# Side-chain replacements in a minibinder against ribosomal protein uL18

The target is large ribosomal subunit protein uL18 from Fibrobacterota.

Target sequence: MTAIAKKRIQSRIARHERVRKSVVGTAECPRLAVRRSLSHMVAQIIDDENNKSLVQLTTTAKEFQAKFGEMTKSEQSKQLGIQIAEVAKSKGIESVVFDRGGYIYHGRVQALAEGAREGGLKF

Starting binder sequence: HHRPLTDESVINILSAAISTASDIYDDYLESGGSGEARREAREGVIAAIEIAVETIEYARRRQ

The predicted pose of the binder on its target:
């Protein structure tokens, strides 16, 4: 890992620590947490109040790639947002607090959030 | 108001990350295991673990 890459990761983590002061999940309004890899998105819905992970989805899943693998990474991120909203609603979760993971609200992160709203999650 | 971080809570959060990582690894094996697929699987696993570790560390700091 280059020195520049290490510094960028550390900067993202520092930004995330600041954001986490005000972004906290509860049982009624859990946290939609995201991480971005080079090609994929990982998302979880987490109840920080009770320290439980409620939903986990990724764009790496074989069934996801079979349906959406031909789309751009941003379009796939939007579809993941729609999908995680569907699963969340099936578990009685209607509202979340969005945790952008220390990433800028842009690109794939923004697309995932827009998909989650389109799928019916309130935030 | 935060509930205490318990061993059961830590196990739940880590188990979610392990399940996600296991699914990523299984899909990588089914893909035929190219170098690009391996790198992407590794990064996805790291991402899942990062969410879990951050969640546990946040809860510990808020105790």
């Amino acid at each position: 890992m280059t020195a520049i890459a290490k510094k960028r990761i550390q900067s993202r983590i520092a930004r995330h620590e600041r954001v986490r002061k005000s972004v906290v999940g509860t049982a009624e309004c859990p946290r939609l947490a995201v991480r971005r890899s080079l090609s994929h998105m990982v998302a979880q819905i987490i109840d920080d109040e009770n320290n439980k992970s409620l939903v986990q989805l990724t764009t790496t899943a074989k069934e996801f790639q079979a349906k959406f693998g031909e789309m751009t990474k941003s379009e796939q991120s939007k579809q993941l947002g729609i999908q995680i909203a569907e699963v969340a609603k099936s578990k009685g979760i209607e509202s979340v607090v969005f945790d952008r993971g220390g990433y800028i609200y842009h690109g794939r992160v923004q697309a995932l959030a827009e998909g989650a709203r389109e799928g019916g999650l309130k935030f | 108001h935060h509930r205490p971080l318990t061993d059961e809570s830590v196990i739940n959060i880590l188990s979610a990350a392990i399940s996600t990582a296991s699914d990523i690894y299984d899909d990588y094996l089914e893909s035929g295991g190219s170098g690009e697929a391996r790198r992407e699987a590794r990064e996805g696993v790291i991402a899942a673990i990062e969410i879990a570790v951050e969640t546990i560390e946040y809860a510990r700091r808020r105790q």

All structures and binding outcomes here are model predictions, and experiments might show something different.

## Contacts along the two binder helices

The first mutant carries S9E/A16T and ranks far lower than the starting design, which remains the template. In the template's first helix, S9 grazes target N50 and N51, while A16 rests against target Q56. The mutant cannot be placed on the target with confidence. The added charge or the bulkier, branched threonine could be responsible, but the pair does not separate them.

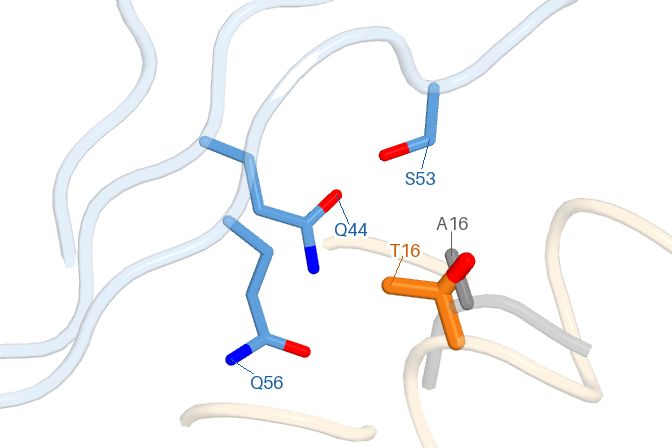
Binder A16T, with the old side chain in gray, the new one in orange, and target Q44, S53 and Q56 in blue. These views use one predicted model apiece and draw its polar contacts as dashes; a bond that most other predictions lack is treated as absent in the text.

With I13T/E50D, predicted affinity falls. In the first helix, binder I13 lies against target N51, and threonine trades that contact for a hydrogen bond to the N51 backbone. In the second helix, binder E50 forms salt bridges with target R12 and R35, whereas aspartate only just reaches R35. Aspartate keeps the charge but is one methylene shorter, so lost reach is a plausible cause, though I13T may contribute.

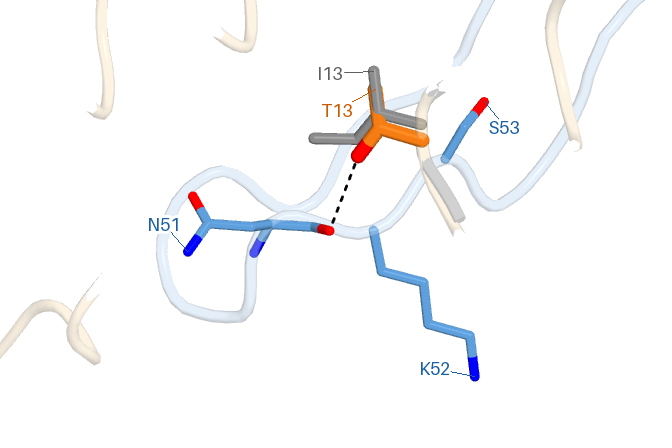
Binder I13T beside target N51, K52 and S53.

I51N is far inferior by the score. Binder I51, midway along the second helix, nestles among target A33, R35, V42 and Q44, all on strands. With asparagine there, no reliable binding arrangement emerges. This surface probably needs a nonpolar side chain to cover it, since a buried amide gives up water without necessarily finding new hydrogen-bond partners.

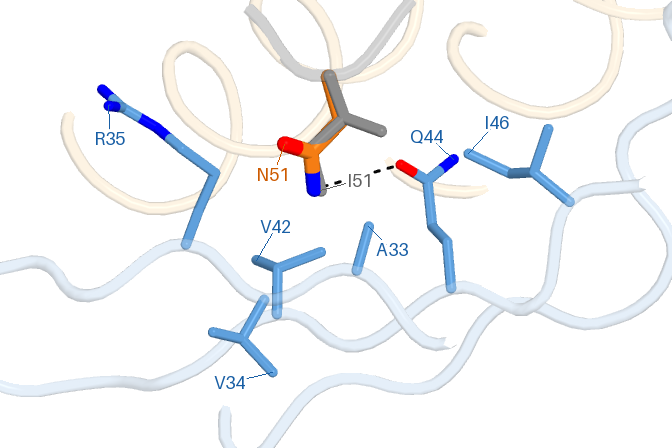
Binder I51N among target A33, R35, V42 and Q44.

The S19D/Y58A mutant ranks much lower than the template. Binder position 19, in the first helix, has no lasting target contact as either serine or aspartate. Binder Y58, late in the second helix, lies across target R20 and V24, while alanine merely brushes R20. Binder N12 also loses its contact with target K52. Removal of the ring is the more visible cause, but an indirect cost from S19D remains possible.

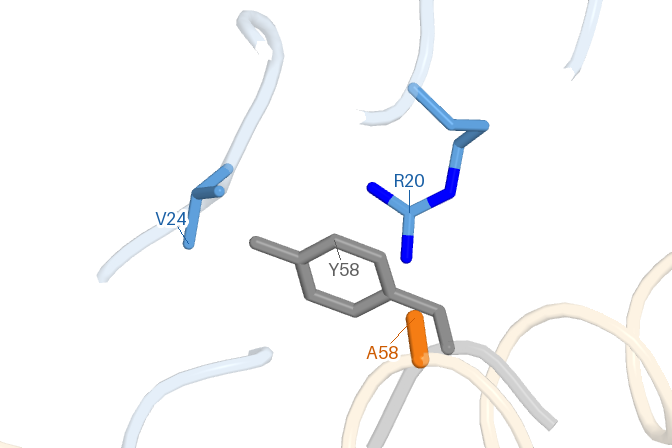
Binder Y58A opposite target R20 and V24.

Predicted affinity falls sharply with E54A/T55I. In the template's second helix, E54 leans on target H16 and R20 and forms salt bridges with R20 and R31, while binder T55 hydrogen-bonds to target R31. The mutant has no dependable placement on the target. Neither new side chain can make those polar bonds, which suggests that this basic patch needs polar partners, although the cost cannot be divided between the replacements.

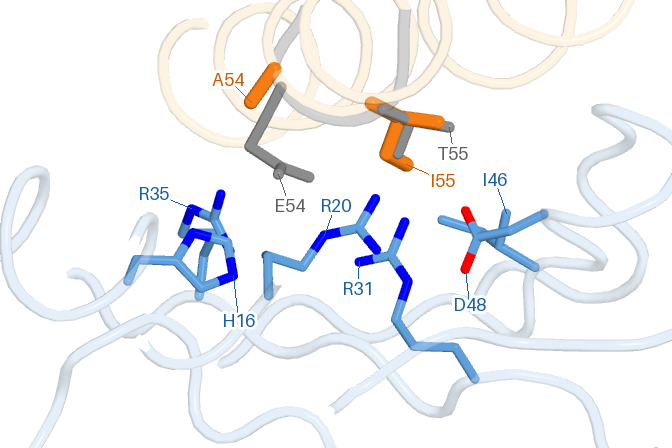
Binder E54A/T55I laid onto the earlier design's pose, near target H16, R20 and R31.

I51E ranks far below the template. As with asparagine, the model finds no convincing complex once the isoleucine covering target A33, R35, V42 and Q44 is gone. The nearby target arginines evidently do not make this a site for an acid. Both polar replacements point to a need for hydrophobic packing here.

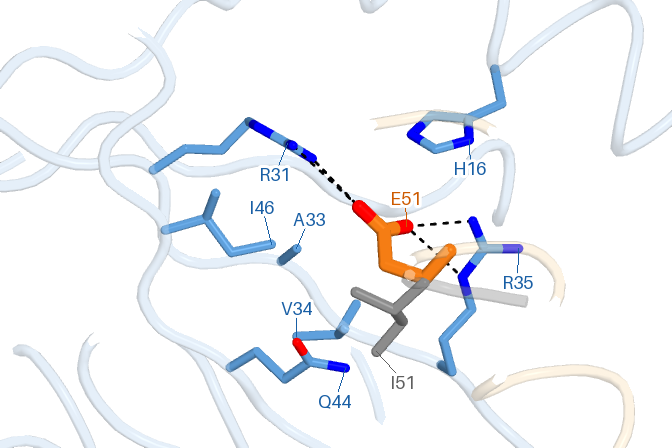
Binder I51E with target R31, A33, R35 and Q44.

## The ends of the second helix

The Y58V mutant is inferior by the score. Valine still touches target R20 but lacks the tyrosine's contact with target V24. Elsewhere, binder R62 comes near the like-charged target R20, and binder N12 parts from target K52. Hydrophobic character alone seems insufficient at this position, where the long, flat ring spans more of the target.

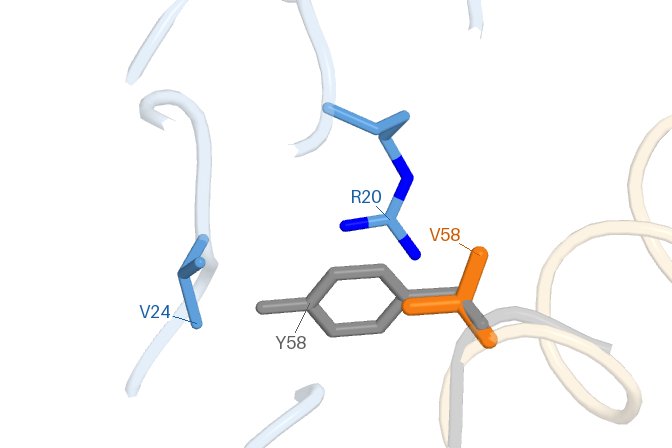
Binder Y58V next to target R20 and V24.

With E40Y, the design ranks lower. Binder E40, early in the second helix, both touches and hydrogen-bonds to the target loop residues S39 and H40. Tyrosine stays against them without the hydrogen bonds, suggesting that the carboxylate suits this loop better than a ring does. Binder R62 gains a bond to the target D48 backbone, while the contact between binder N12 and target K52 disappears.

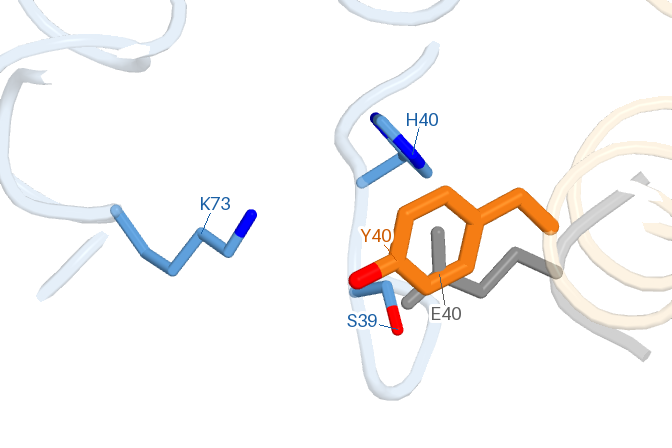
Binder E40Y near target S39, H40 and K73.

## The first helix and the N-terminal loop

With D27E, the design ranks higher, and this mutant becomes the template. Binder D27, in the first helix, touches target A61 and K62 and hydrogen-bonds to the K62 backbone. Glutamate lies against target T60 instead. New contacts also appear between binder T20 and target T58, binder I24 and target T60, and binder E50 and target R35. The gain may come from the helix settling more fully against the target, even at the price of a hydrogen bond.

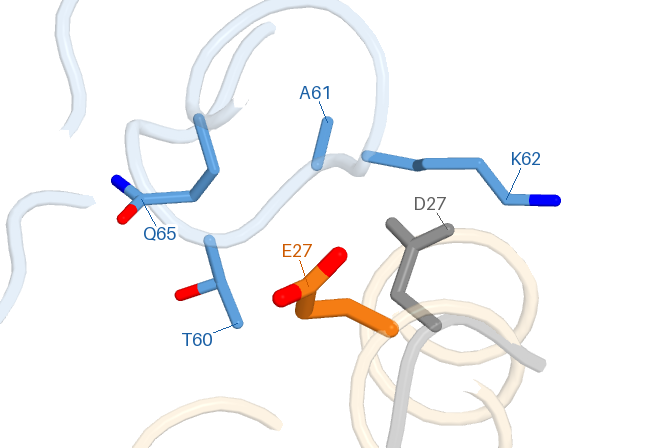
Binder D27E alongside target T60, A61, K62 and Q65.

A16T, now on its own, is inferior to the new template by the score. Threonine keeps the alanine's contact with target Q56 and adds target S53. However, binder T20 leaves target T58, binder E27 leaves target T60, and binder E50 no longer presses against target R35. A larger side chain here may disturb the seating of the helix, so that a local gain costs contacts farther along.

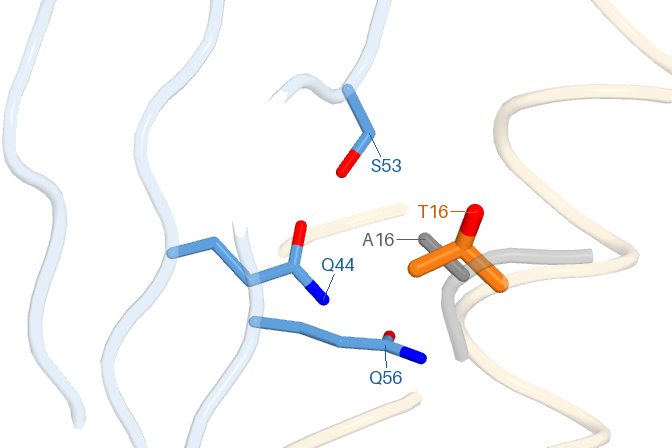
Binder A16T facing target Q44, S53 and Q56.

Predicted affinity falls with N12Y. The asparagine, early in the first helix, hydrogen-bonds to the backbone of target S53, whereas tyrosine rests on target K52. Binder T20, I24 and E27 lose their contacts around target T58 and T60, and E27 shifts to target A61 and K62. The small amide probably helps hold the helix in register with the target strand.

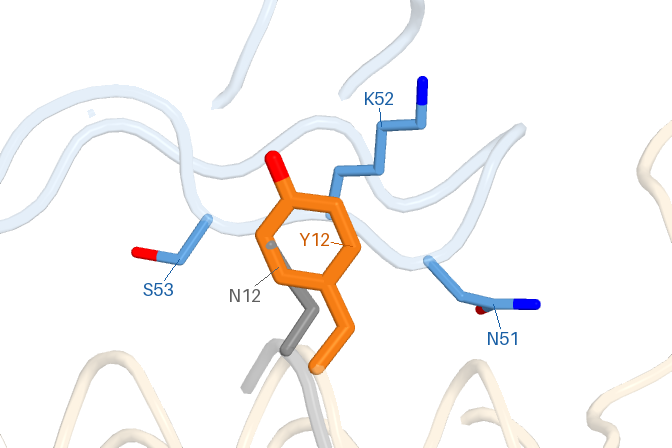
Binder N12Y by target N51, K52 and S53.

R3E/E27H is superior by the score, and both replacements pass into the template. In the binder's N-terminal loop, position 3 keeps its backbone hydrogen bonds to target E49 and N51 and still touches target N50, though its hydrogen bond to N50 is lost. At binder position 27, glutamate touches only target T60, while histidine reaches T60, K62 and Q65. Binder E50 loses some packing against target R35. The ring's broader fit is a plausible source of the gain, but this pair cannot assign the credit.

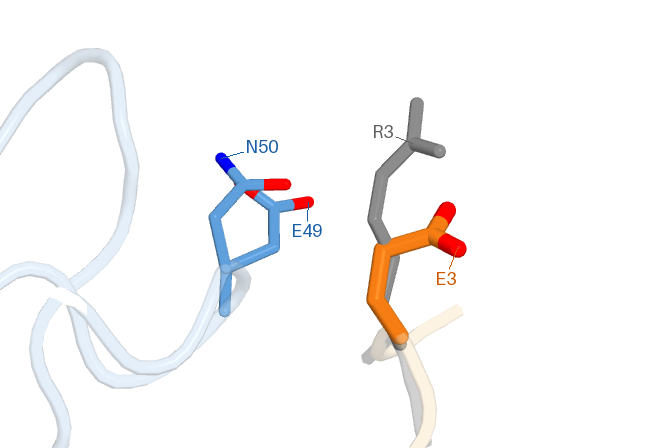
Binder R3E beside target E49 and N50.

## Positions facing the target's loops

The L5F/E43K mutant ranks far lower. Binder loop position 5 touches target N51 as either leucine or phenylalanine. In the second helix, binder E43 hydrogen-bonds to the target L38 backbone, while lysine only skims target S37 and L38. Binder E40 gains contact with L38, and binder D23 loses target A61. A positive charge may be unwelcome on this arginine-rich face of the target, though the bulkier phenylalanine could also matter.

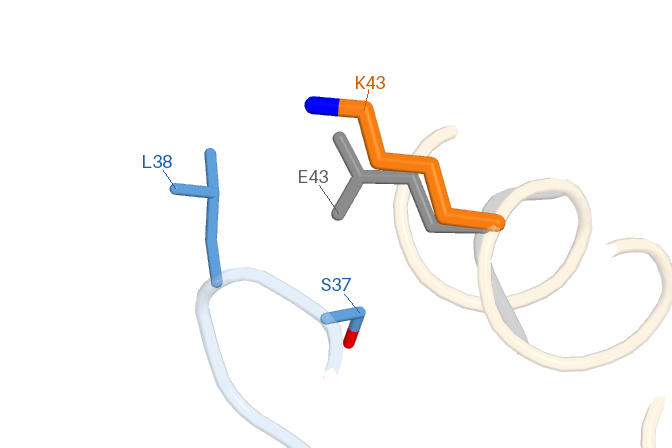
Binder E43K near target S37 and L38.

For S9V/E30D, predicted affinity falls steeply. The immediate contacts of these first-helix positions do not explain it: valine touches target N51 as serine does, and aspartate retains the glutamate's packing and salt bridge with target K62. The losses lie elsewhere, in the backbone bond from binder P4 to target N51 and the contacts of binder L5 with N51 and binder N12 with target K52. Their closeness to binder position 9 hints that valine unsettles this region, but neither replacement is isolated.

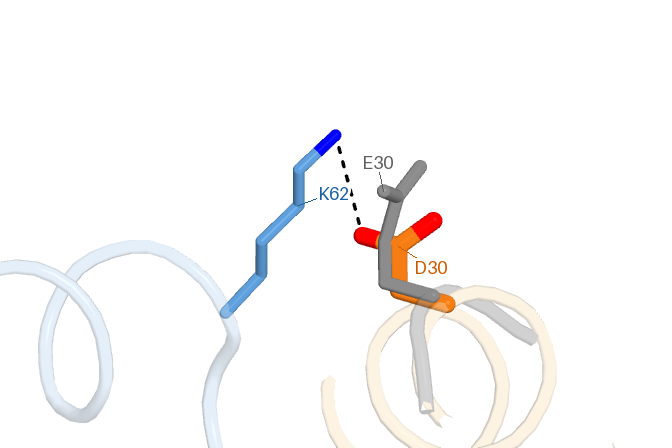
Binder E30D with target K62.

E43D ranks about level with the template, which keeps E43. The shorter acid loses the hydrogen bond to the target L38 backbone and makes only glancing contact with target S37 and L38. That bond therefore seems dispensable, and its loss alone is unlikely to explain the L5F/E43K result.

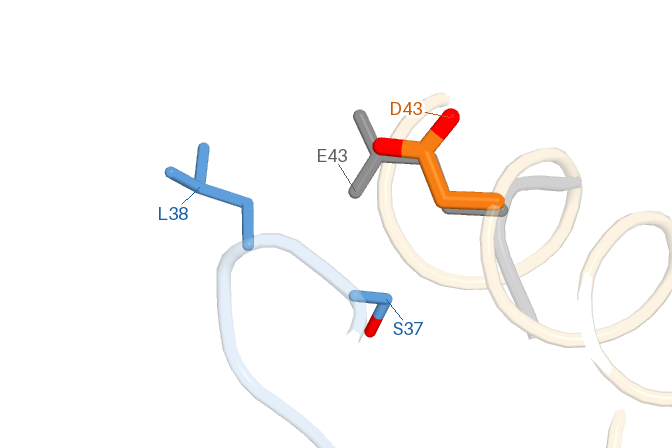
Binder E43D next to target S37 and L38.

H27D, which restores the starting residue, is far inferior by the score. Aspartate touches target K62 and regains the bond to its backbone, but lacks the histidine's contacts with target T60 and Q65. Binder T20, D23 and I24 also lose their contacts with target T58, A61 and T60, respectively. This single replacement shows that the predictions prefer histidine to aspartate here, probably because it lets the neighboring stretch of helix lie against the target.

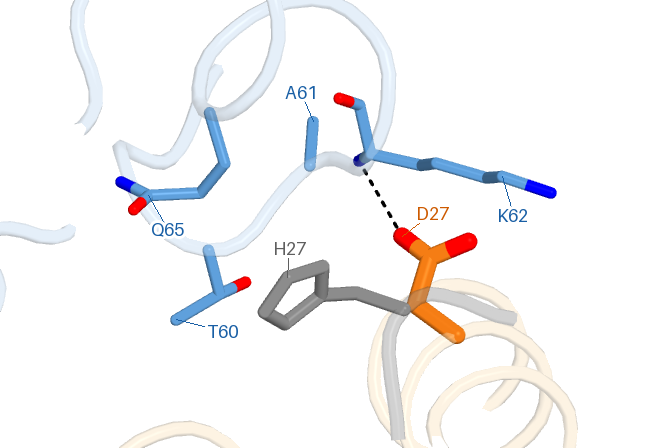
Binder H27D among target T60, A61, K62 and Q65.

## The target's basic patch and strand surface

Y58A by itself ranks lower than the template. The tyrosine's contacts with target R20 and V24 vanish, and alanine finds no stable partner. Binder E54 gains a salt bridge to target R35, binder E40 switches a hydrogen bond from target S39 to S37, and binder T20 and D23 lose their contacts with target T58 and A61. Together with Y58V, this suggests that the position needs a side chain large enough to span target R20 and V24.

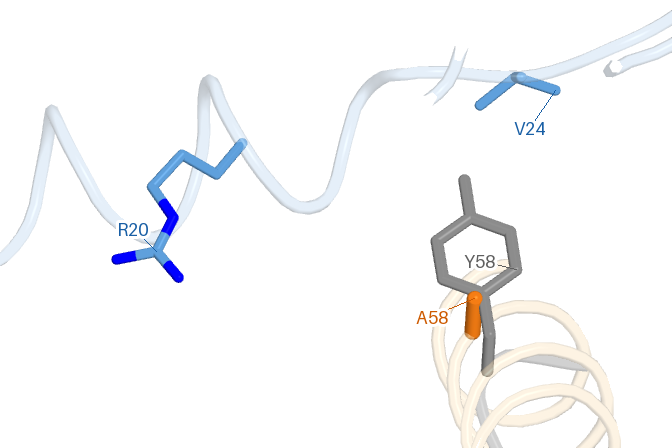
Binder Y58A with target R20 and V24.

With E54A alone, predicted affinity falls by a wide margin. Alanine makes no persistent target contact, giving up the salt bridges to target R20 and R31 and the packing against H16 and R20. Binder D23 and I24 lose contacts with target A61 and T60, and new bonds from binder E40 to target S37 and L38 do not compensate. The glutamate appears to be a main electrostatic anchor, and its removal could account for much of the E54A/T55I result.

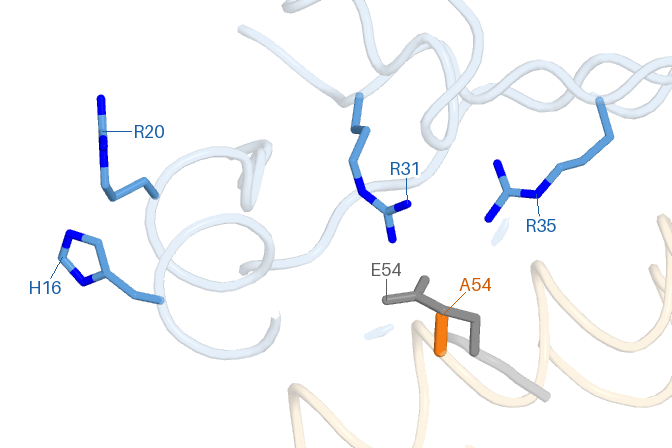
Binder E54A opposite target H16, R20, R31 and R35.

The A16Y mutant is inferior by the score. Where alanine touches only target Q56, tyrosine stretches along target S53, L54, V55 and Q56 and hydrogen-bonds to the S53 backbone. Binder T20 gains a bond to target Q56, while binder N12 loses target K52. The mostly richer contacts do not explain the drop. Since threonine also ranks lower, a small residue may simply let the helix sit better.

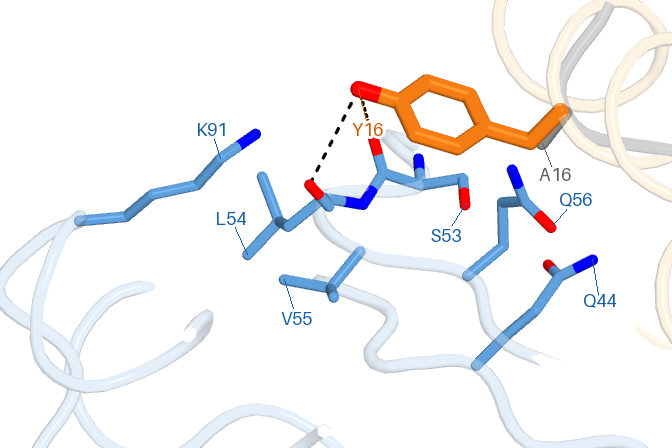
Binder A16Y along target S53, L54, V55 and Q56.

## The interface as a whole

The best design carries R3E/D27H relative to the start, with position 27 passing through glutamate on the way. It ranks far higher than the starting design, and its interface is predicted with confidence.

Final binder sequence: HHEPLTDESVINILSAAISTASDIYDHYLESGGSGEARREAREGVIAAIEIAVETIEYARRRQ

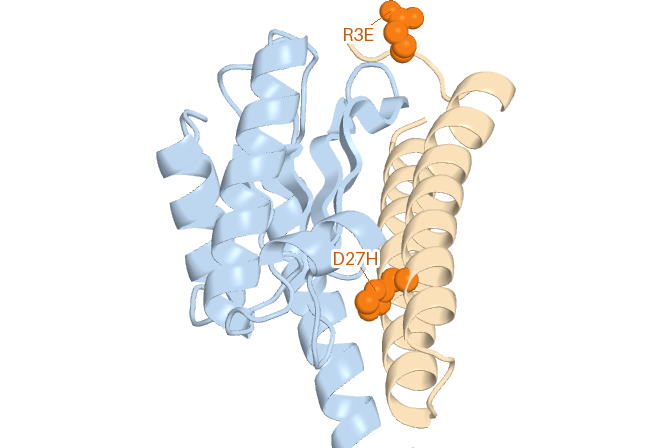
The whole final complex, with the target in pale blue, the binder in pale orange, and the side chains changed by R3E/D27H as orange spheres.

On the binder's second helix, the predictions favor a hydrophobic center flanked by acids. Binder I51 covers the target strands around V42, E54 pairs with target R20 and R31, and the large ring of Y58 spans target R20 and V24. Binder E40 supplies hydrogen bonds to target S39 and H40. Single replacements support each of these choices, while the case for a long acid at binder position 50 and a hydroxyl at 55 rests on paired ones. Binder position 43 accepts either acid.

On the binder's first helix, the predictions favor histidine at 27, against target T60, K62 and Q65, along with a small alanine at 16 and an asparagine at 12 that bonds to the target backbone. The N-terminal loop holds target E49 and N51 largely through its own backbone, and the separate value of binder E3 is unknown.

The changes to avoid in the binder, by these predictions, are polar residues at 51, removal of the acid at 54, smaller side chains at 58, aspartate at 27, and added bulk at 12, 16 or 40. Lysine at 43 and replacements at 9 are suspect but appear only in pairs. Added local contacts count for little when they come at the expense of the fit along the rest of the helix.